Researcher: An arginine on the target's first helix sits among acidic side chains of a 70-residue minibinder. The target is a phage head-tail adaptor from Archaeoglobales, or possibly one domain of it.

Target sequence: MSFEHILEKRGYPVQIIKIQEVNNNGIIQRTESDPIQTKAIVQSLSKEELTYWRDLGYAKVQLKAYFRPDESIDVGDMVEIDGKRYHIKTFENHTAVGINGYKVAILGEEHDG

Starting binder: MIHSKKEKLAFMKKHEKKIKAFLKNFPEYAKYVTEDNLENILIDEDYLQARIPLGPGEPYFDSLFIPLSD

The predicted pose of the binder on its target:
């Protein structure tokens, strides 16, 4: 009925790794959370979508992932899919059409170039 | 999961009642769920996804998800 029900039934298993930056005596240290098991609809970006994101400065984006609207994700967090880690480059909260609500994250390699 | 035009049309016909019932409540989006827009339709066992434009001249980044399972 809702996007969350679609996701639960057909979503692909992924892991979210939350990233925190801790200032330790002027040195920024990054720490990883324990992996959070969740589901997402994972899709390759179309040529048109790649052009759009590249024009906005996201040169090494590869995938998009649709998460439930209450999923705790932030820019810089990682998503692990089949043992490969991607960084969340940006995401948007969408009140999609009608009762469809989701977060859609744009995923790419760790280094933008 | 790449589906042919024929497979998408057959799937849409199989679920025609549910698709029409959903779109009755969202008629402004019905134009995206037609055979004229099959390249932007993705099908799954339990849902149909139609990619829709975010705005004029934008590529298809937003999505309409139509649930087709109970």

Modeller: That is target R10, which forms salt bridges with binder D44, E45 and D46. The binder's third strand makes backbone hydrogen bonds to the target and sets its F65 against target F3, I41, Y66 and Y102. Nothing here is measured; all structures and binding effects are computed predictions.

Researcher: Does D to Y at binder position 62 raise, lower or preserve binding?

Modeller: It raises predicted binding. On the third strand, binder D62 rests against target H94 and hydrogen-bonds to target Y102. Tyrosine gives up that bond but spreads across target E92, H94 and V104, so a broad ring probably suits this surface better than a small acid. Binder L54 also meets target Y52. This design becomes the template, the one that substitutions are made on and judged against.

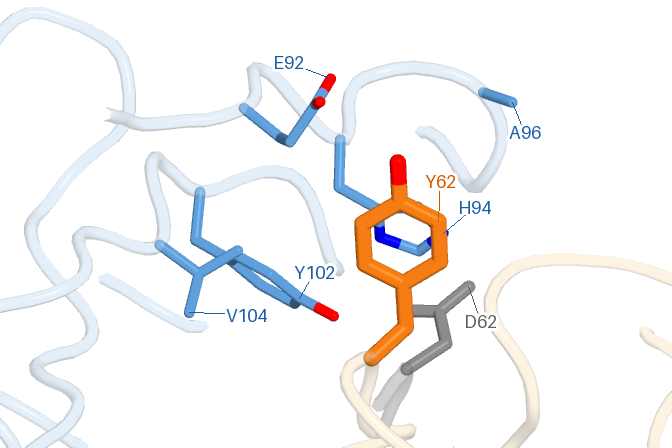
D to Y at position 62, with the old side chain gray, the new one orange, and target E92, H94, Y102 and V104 blue. In every panel, a dashed line is a polar contact in that particular model; the text follows the consensus of the predictions, so the two can differ.

Researcher: Is the design with Y to P at position 60 the better binder?

Modeller: No, it is predicted comparable. The loop tyrosine only grazes target E49 and K64. Proline settles against target Y52, but binder L54 loses that same partner, perhaps an even trade. The template stays.

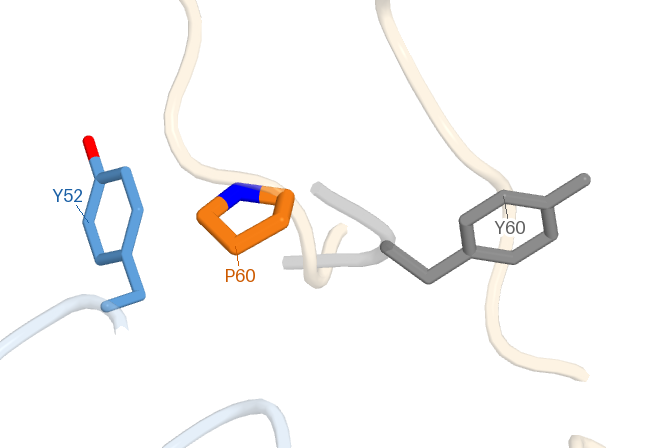
Y to P at position 60 beside target Y52, with the old binder laid onto the new pose.

Researcher: What would you expect from F to M at position 22, D to V at 46 and F to K at 65?

Modeller: Expect much weaker binding, with no reliable placement of the binder. In the template, its F22 hardly reaches target N100, but its D46 pairs with target K9 and R10, and its F65 covers a hydrophobic patch. Losing the acid or burying a lysine could each be costly, though their effects cannot be separated here.

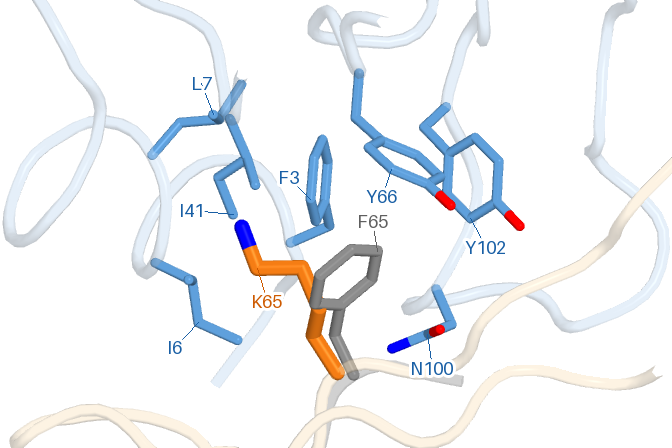
F to K at position 65, laid onto the template's pose among target F3, I41, Y66 and Y102.

Researcher: What do you anticipate from F to L at position 61, S to D at 63 and S to N at 69?

Modeller: A predicted decline. Binder F61, on the third strand, contacts target W53, K64, V104 and I106, whereas leucine finds only target Y52. Binder D63 keeps the serine's contacts, while N69 in the tail loses a hydrogen bond to target K9. Reduced aromatic packing is a plausible cause, but it is not isolated.

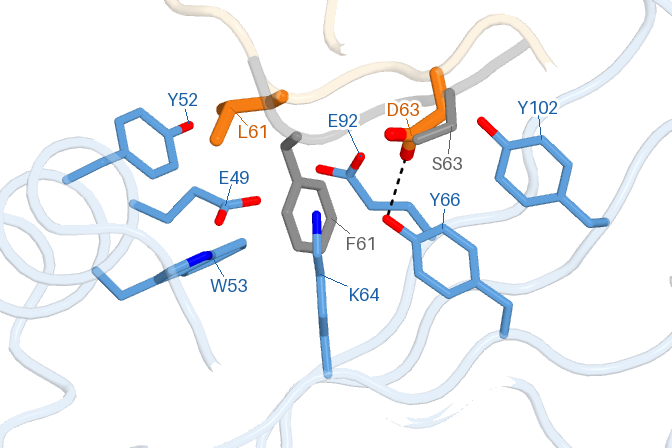
F to L at position 61 and S to D at 63, with target Y52, W53, K64 and Y66.

Researcher: Would Y to D at position 60 tighten or loosen the grip?

Modeller: Loosen it, by prediction. Unlike the loosely engaged tyrosine, aspartate lies against target Y52, but it also comes close to target E92. Since proline reaches the same ring without penalty, repulsion between the acids is a likely problem.

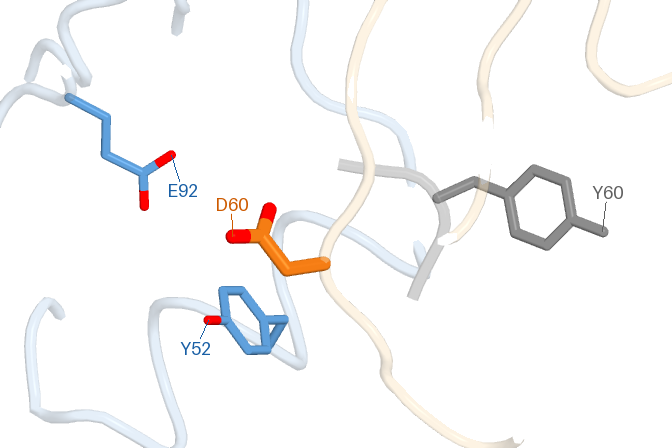
Y to D at position 60 near target Y52 and E92, with the old binder laid onto the new pose.

Researcher: Does the design with P to A at position 59 gain or lose affinity?

Modeller: Neither; predicted affinity is about the same. The loop proline leans on target E48 and Y52, while alanine merely brushes the latter. That packing apparently contributes little, and the template keeps its proline.

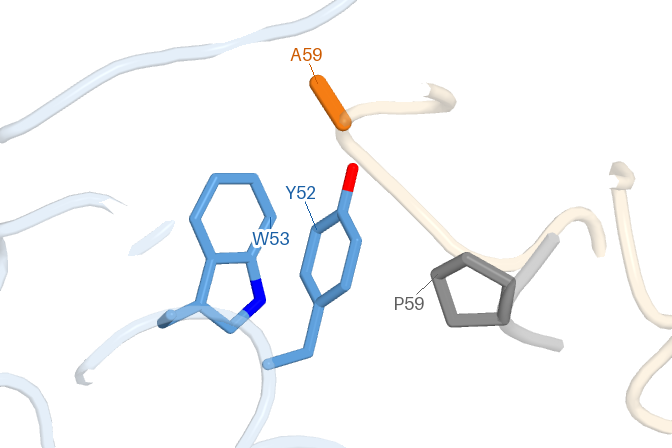
P to A at position 59 near target Y52 and W53, with the old binder laid onto the new pose.

Researcher: Do L to M at position 54, P to E at 59 and F to H at 65 raise, lower or preserve binding?

Modeller: They lower predicted binding greatly, leaving no trustworthy pose. The template's L54 and P59 both touch target Y52. A glutamate at 59 could be repelled by target E48, and histidine at 65 offers a polar ring to a hydrophobic patch. Both explanations are inferred from the old contacts.

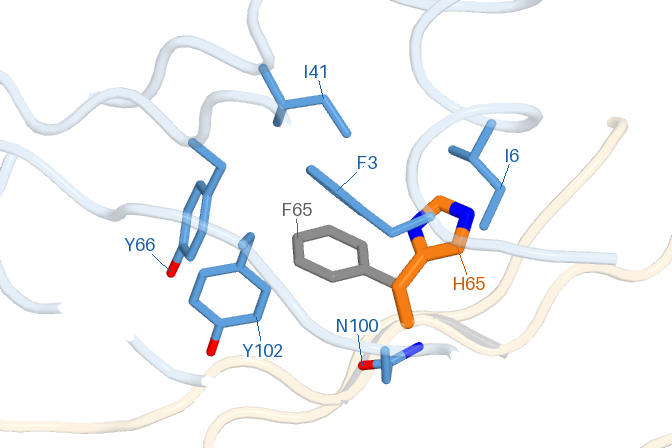
F to H at position 65, laid onto the template's pose among target F3, I41, Y66 and Y102.

Researcher: Is D to Q at position 46, alone, predicted to give a better binder?

Modeller: No, it is predicted far worse, and the docking becomes uncertain. This loop aspartate forms salt bridges with target K9 and R10. Glutamine is polar but longer and uncharged, which suggests that the negative charge, and possibly the short reach, matters here.

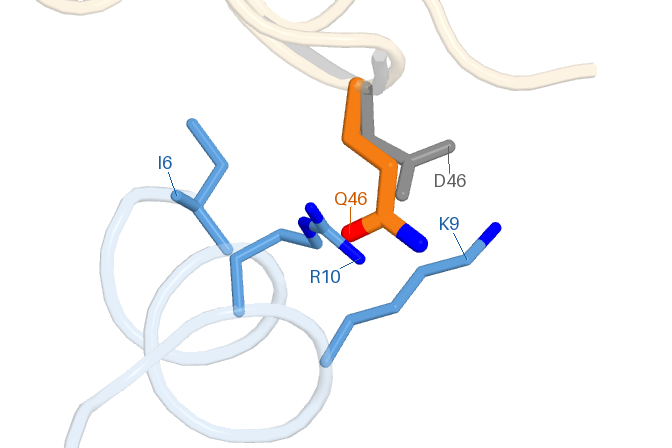
D to Q at position 46, laid onto the template's pose beside target I6, K9 and R10.

Researcher: What should I expect from L to A at position 42?

Modeller: Expect weaker binding, likely. On the binder's first strand, leucine only skims target Q43, and alanine has no lasting contact. Binder D46 also stops packing against target K9. The direct contacts explain little; leucine may support the binder's own fold near its acidic loop.

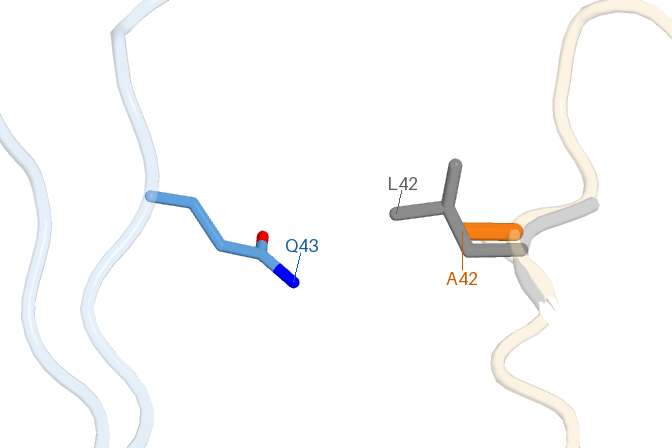
L to A at position 42, with target Q43.

Researcher: What do you anticipate from F to Y at position 22, E to Q at 58 and Y to P at 60?

Modeller: A predicted improvement. On the binder's first helix, Y22 now rests on target I99, where phenylalanine only grazed target N100. Binder P60 fits against target E48, E49 and Y52, while position 58 stays marginal. Binder Y62 gains a hydrogen bond to target N100, though binder D46 lets go of target K9. Proline alone made little difference, so the gain presumably needs at least one companion. All three enter the template.

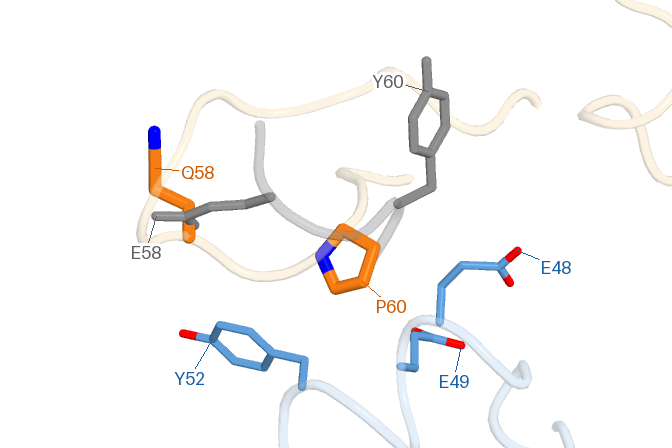
Y to P at position 60 and E to Q at 58, with target E48, E49 and Y52.

Researcher: Would Y to Q at position 22, N to I at 25 and L to G at 42 tighten or loosen the grip?

Modeller: Loosen it, as modelled. Binder Y22 and N25 both lie against target I99, and their replacements largely withdraw. Glycine at 42 loses a faint contact with target Q43 and may make the strand more flexible. Alanine there was also unfavorable, so the helix substitutions need not be responsible.

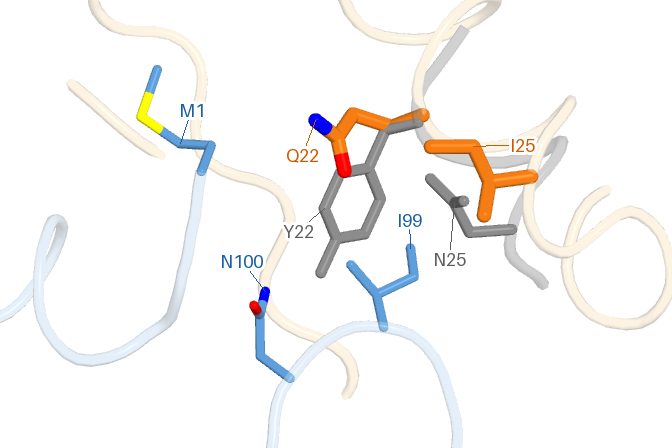
Y to Q at position 22 and N to I at 25, with target M1, I99 and N100.

Researcher: Is affinity gained or lost with Y to E at position 22, Y to H at 47 and S to E at 63?

Modeller: Much predicted affinity is lost, and no dependable pose emerges. The template's Y22 meets target I99, its second-strand Y47 lies on target I6, R10 and I41, and its S63 hydrogen-bonds to target Y66. Acids beside nonpolar surfaces and a smaller ring at 47 could all contribute.

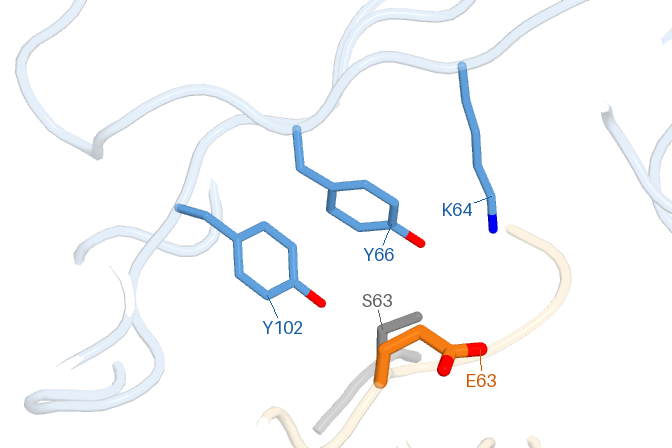
S to E at position 63, laid onto the template's pose near target K64, Y66 and Y102.

Researcher: Does D to V at position 46, by itself, raise, lower or preserve binding?

Modeller: It lowers predicted binding. Valine still touches target R10 but cannot form the aspartate's salt bridge, and binder E45 loses its bridge too. As with glutamine, the missing charge is a likely cause, although the drop is milder on this template.

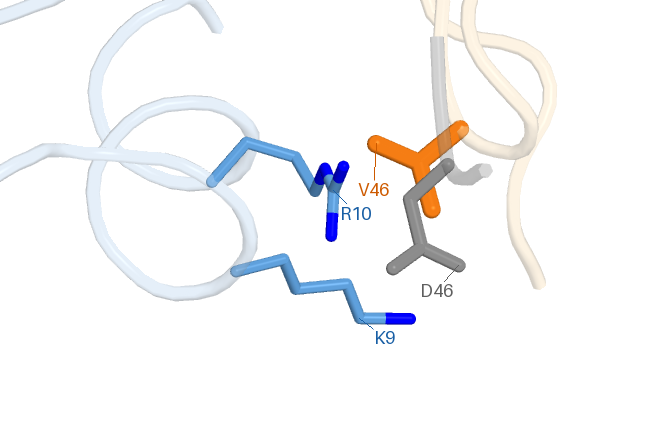
D to V at position 46, with target K9 and R10.

Researcher: Is the design with N to Q at position 25, Y to F at 29 and L to R at 54 the better binder?

Modeller: Yes, predicted better. The template's loop residue L54 has no stable target contact, whereas arginine forms a salt bridge with target E92. Binder Q25 eases off target I99, and position 29 stays out of contact. The new charge pair is the most obvious explanation, but no design isolates it. All three carry into the template.

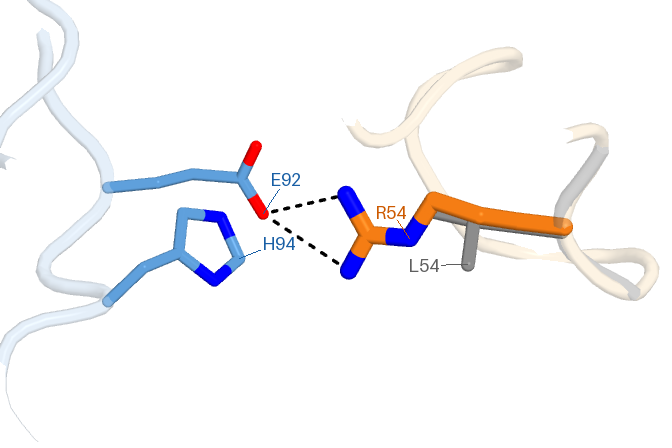
L to R at position 54, with target E92 and H94.

Researcher: What would you expect from A to E at position 21?

Modeller: Expect roughly unchanged binding. Neither residue at this first-helix position holds a contact with the target, so the charge probably goes unnoticed. The template keeps alanine.

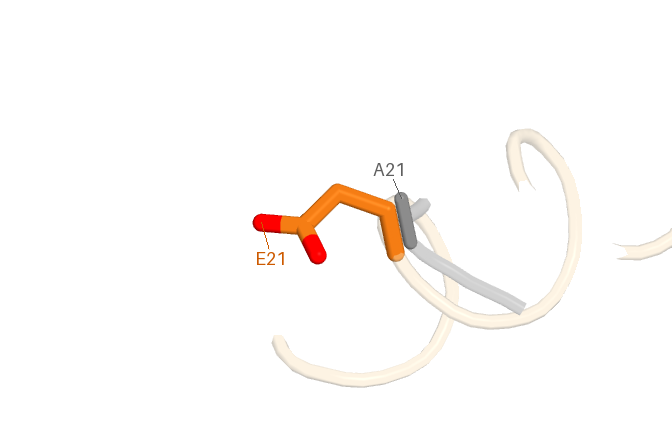
A to E at position 21, with no target residue close enough to draw.

Researcher: What do you anticipate from D to F at position 46, Y to D at 62 and S to Y at 63?

Modeller: A steep predicted decline. Binder F46 touches target K9 and R10, but the salt bridges from positions 45 and 46 disappear. Position 62 returns to the less favored aspartate, exchanging hydrogen bonds to target N100 for ones to target H94 and Y102. Binder Y63 adds bonds to target E49 and K64, yet the new contacts apparently cannot make up for the losses.

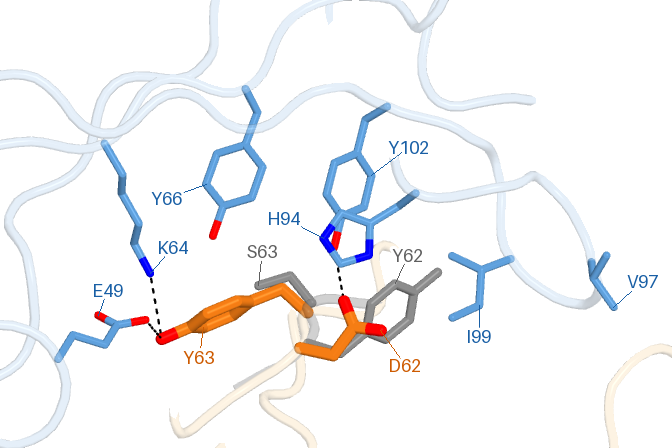
S to Y at position 63 and Y to D at 62, with target E49, K64, Y66, H94 and Y102.

Researcher: Would K to L at position 5 tighten or loosen the grip?

Modeller: Neither, by prediction. Both side chains sit on the binder's first helix without engaging the target, which fits the lack of effect. The template stays.

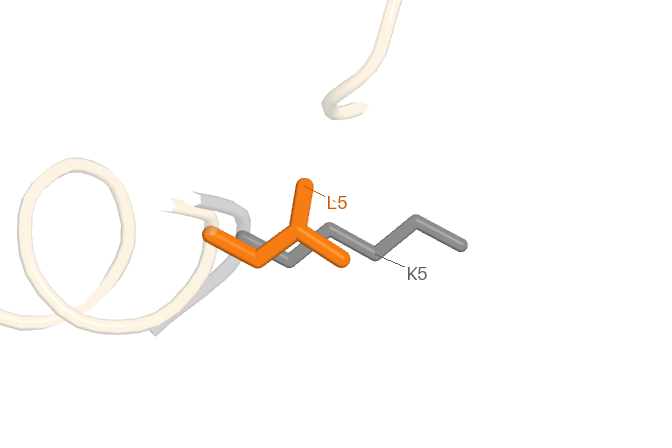
K to L at position 5, with no target residue close enough to draw.

Researcher: Does E to L at position 45 gain or lose affinity?

Modeller: Neither; computed affinity is about unchanged. Leucine replaces the loop glutamate's salt bridge to target R10 with packing, and binder Y62 picks up target V97. This acid seems more dispensable than binder D46, though the template retains it.

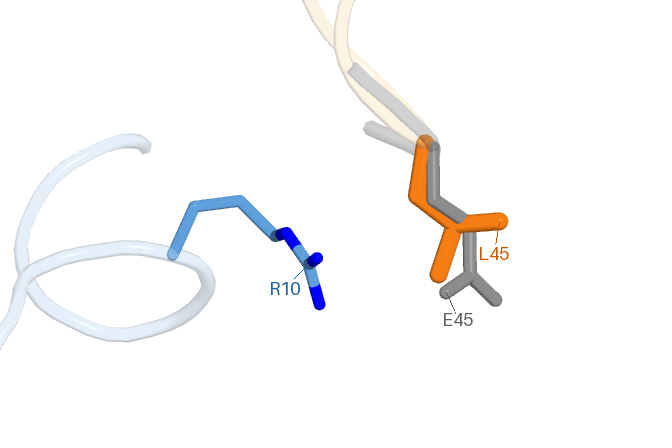
E to L at position 45, with target R10.

Researcher: Does F to L at position 11 raise, lower or preserve binding?

Modeller: It preserves predicted binding. Neither residue on this binder helix steadily contacts the target. The binder's tail gains backbone hydrogen bonds to target H5 while some contacts with target R10 and I41 fade, shifts that may cancel. The substitution is not kept.

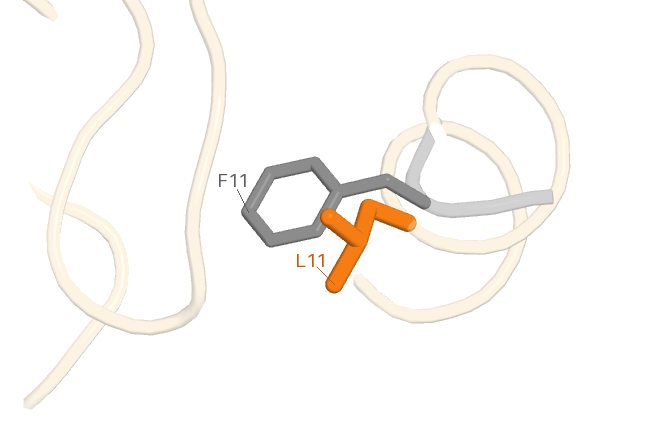
F to L at position 11, with no target residue close enough to draw.

Researcher: Which design comes out best overall?

Modeller: The current template, carrying Y22, Q25, F29, R54, Q58, P60 and Y62. It is predicted to bind far better than the starting binder, and its interface is modelled with confidence.

Its sequence is: MIHSKKEKLAFMKKHEKKIKAYLKQFPEFAKYVTEDNLENILIDEDYLQARIPRGPGQPPFYSLFIPLSD

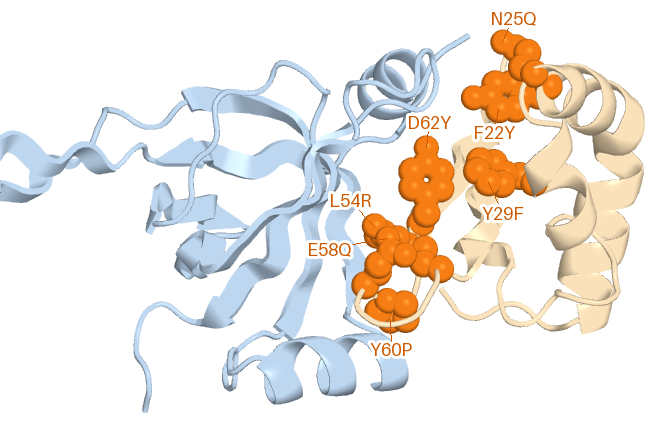
The whole final complex, with the target pale blue, the binder pale orange, and side chains that differ from the start as orange spheres.

Researcher: So what does this target want from a binder?

Modeller: The predictions favor aspartate at position 46, facing target R10, and tyrosine at 62, against target H94 and Y102. Single substitutions support both, along with leucine at 42, whose role may be structural.

They also favor aromatic residues at 47 and 65 over the patch around target I6 and I41, phenylalanine at 61, and a small serine at 63 bonding to target Y66. Around that core, they favor tyrosine at 22 on target I99, proline at 60 against target Y52, and arginine at 54 beside target E92. These preferences are less certain because they come from combined substitutions.

The predictions argue against removing the charge at 46, shrinking 42, placing an acid at 60 near target E92 and, more tentatively, putting a polar or charged side chain into the hydrophobic patch at position 65.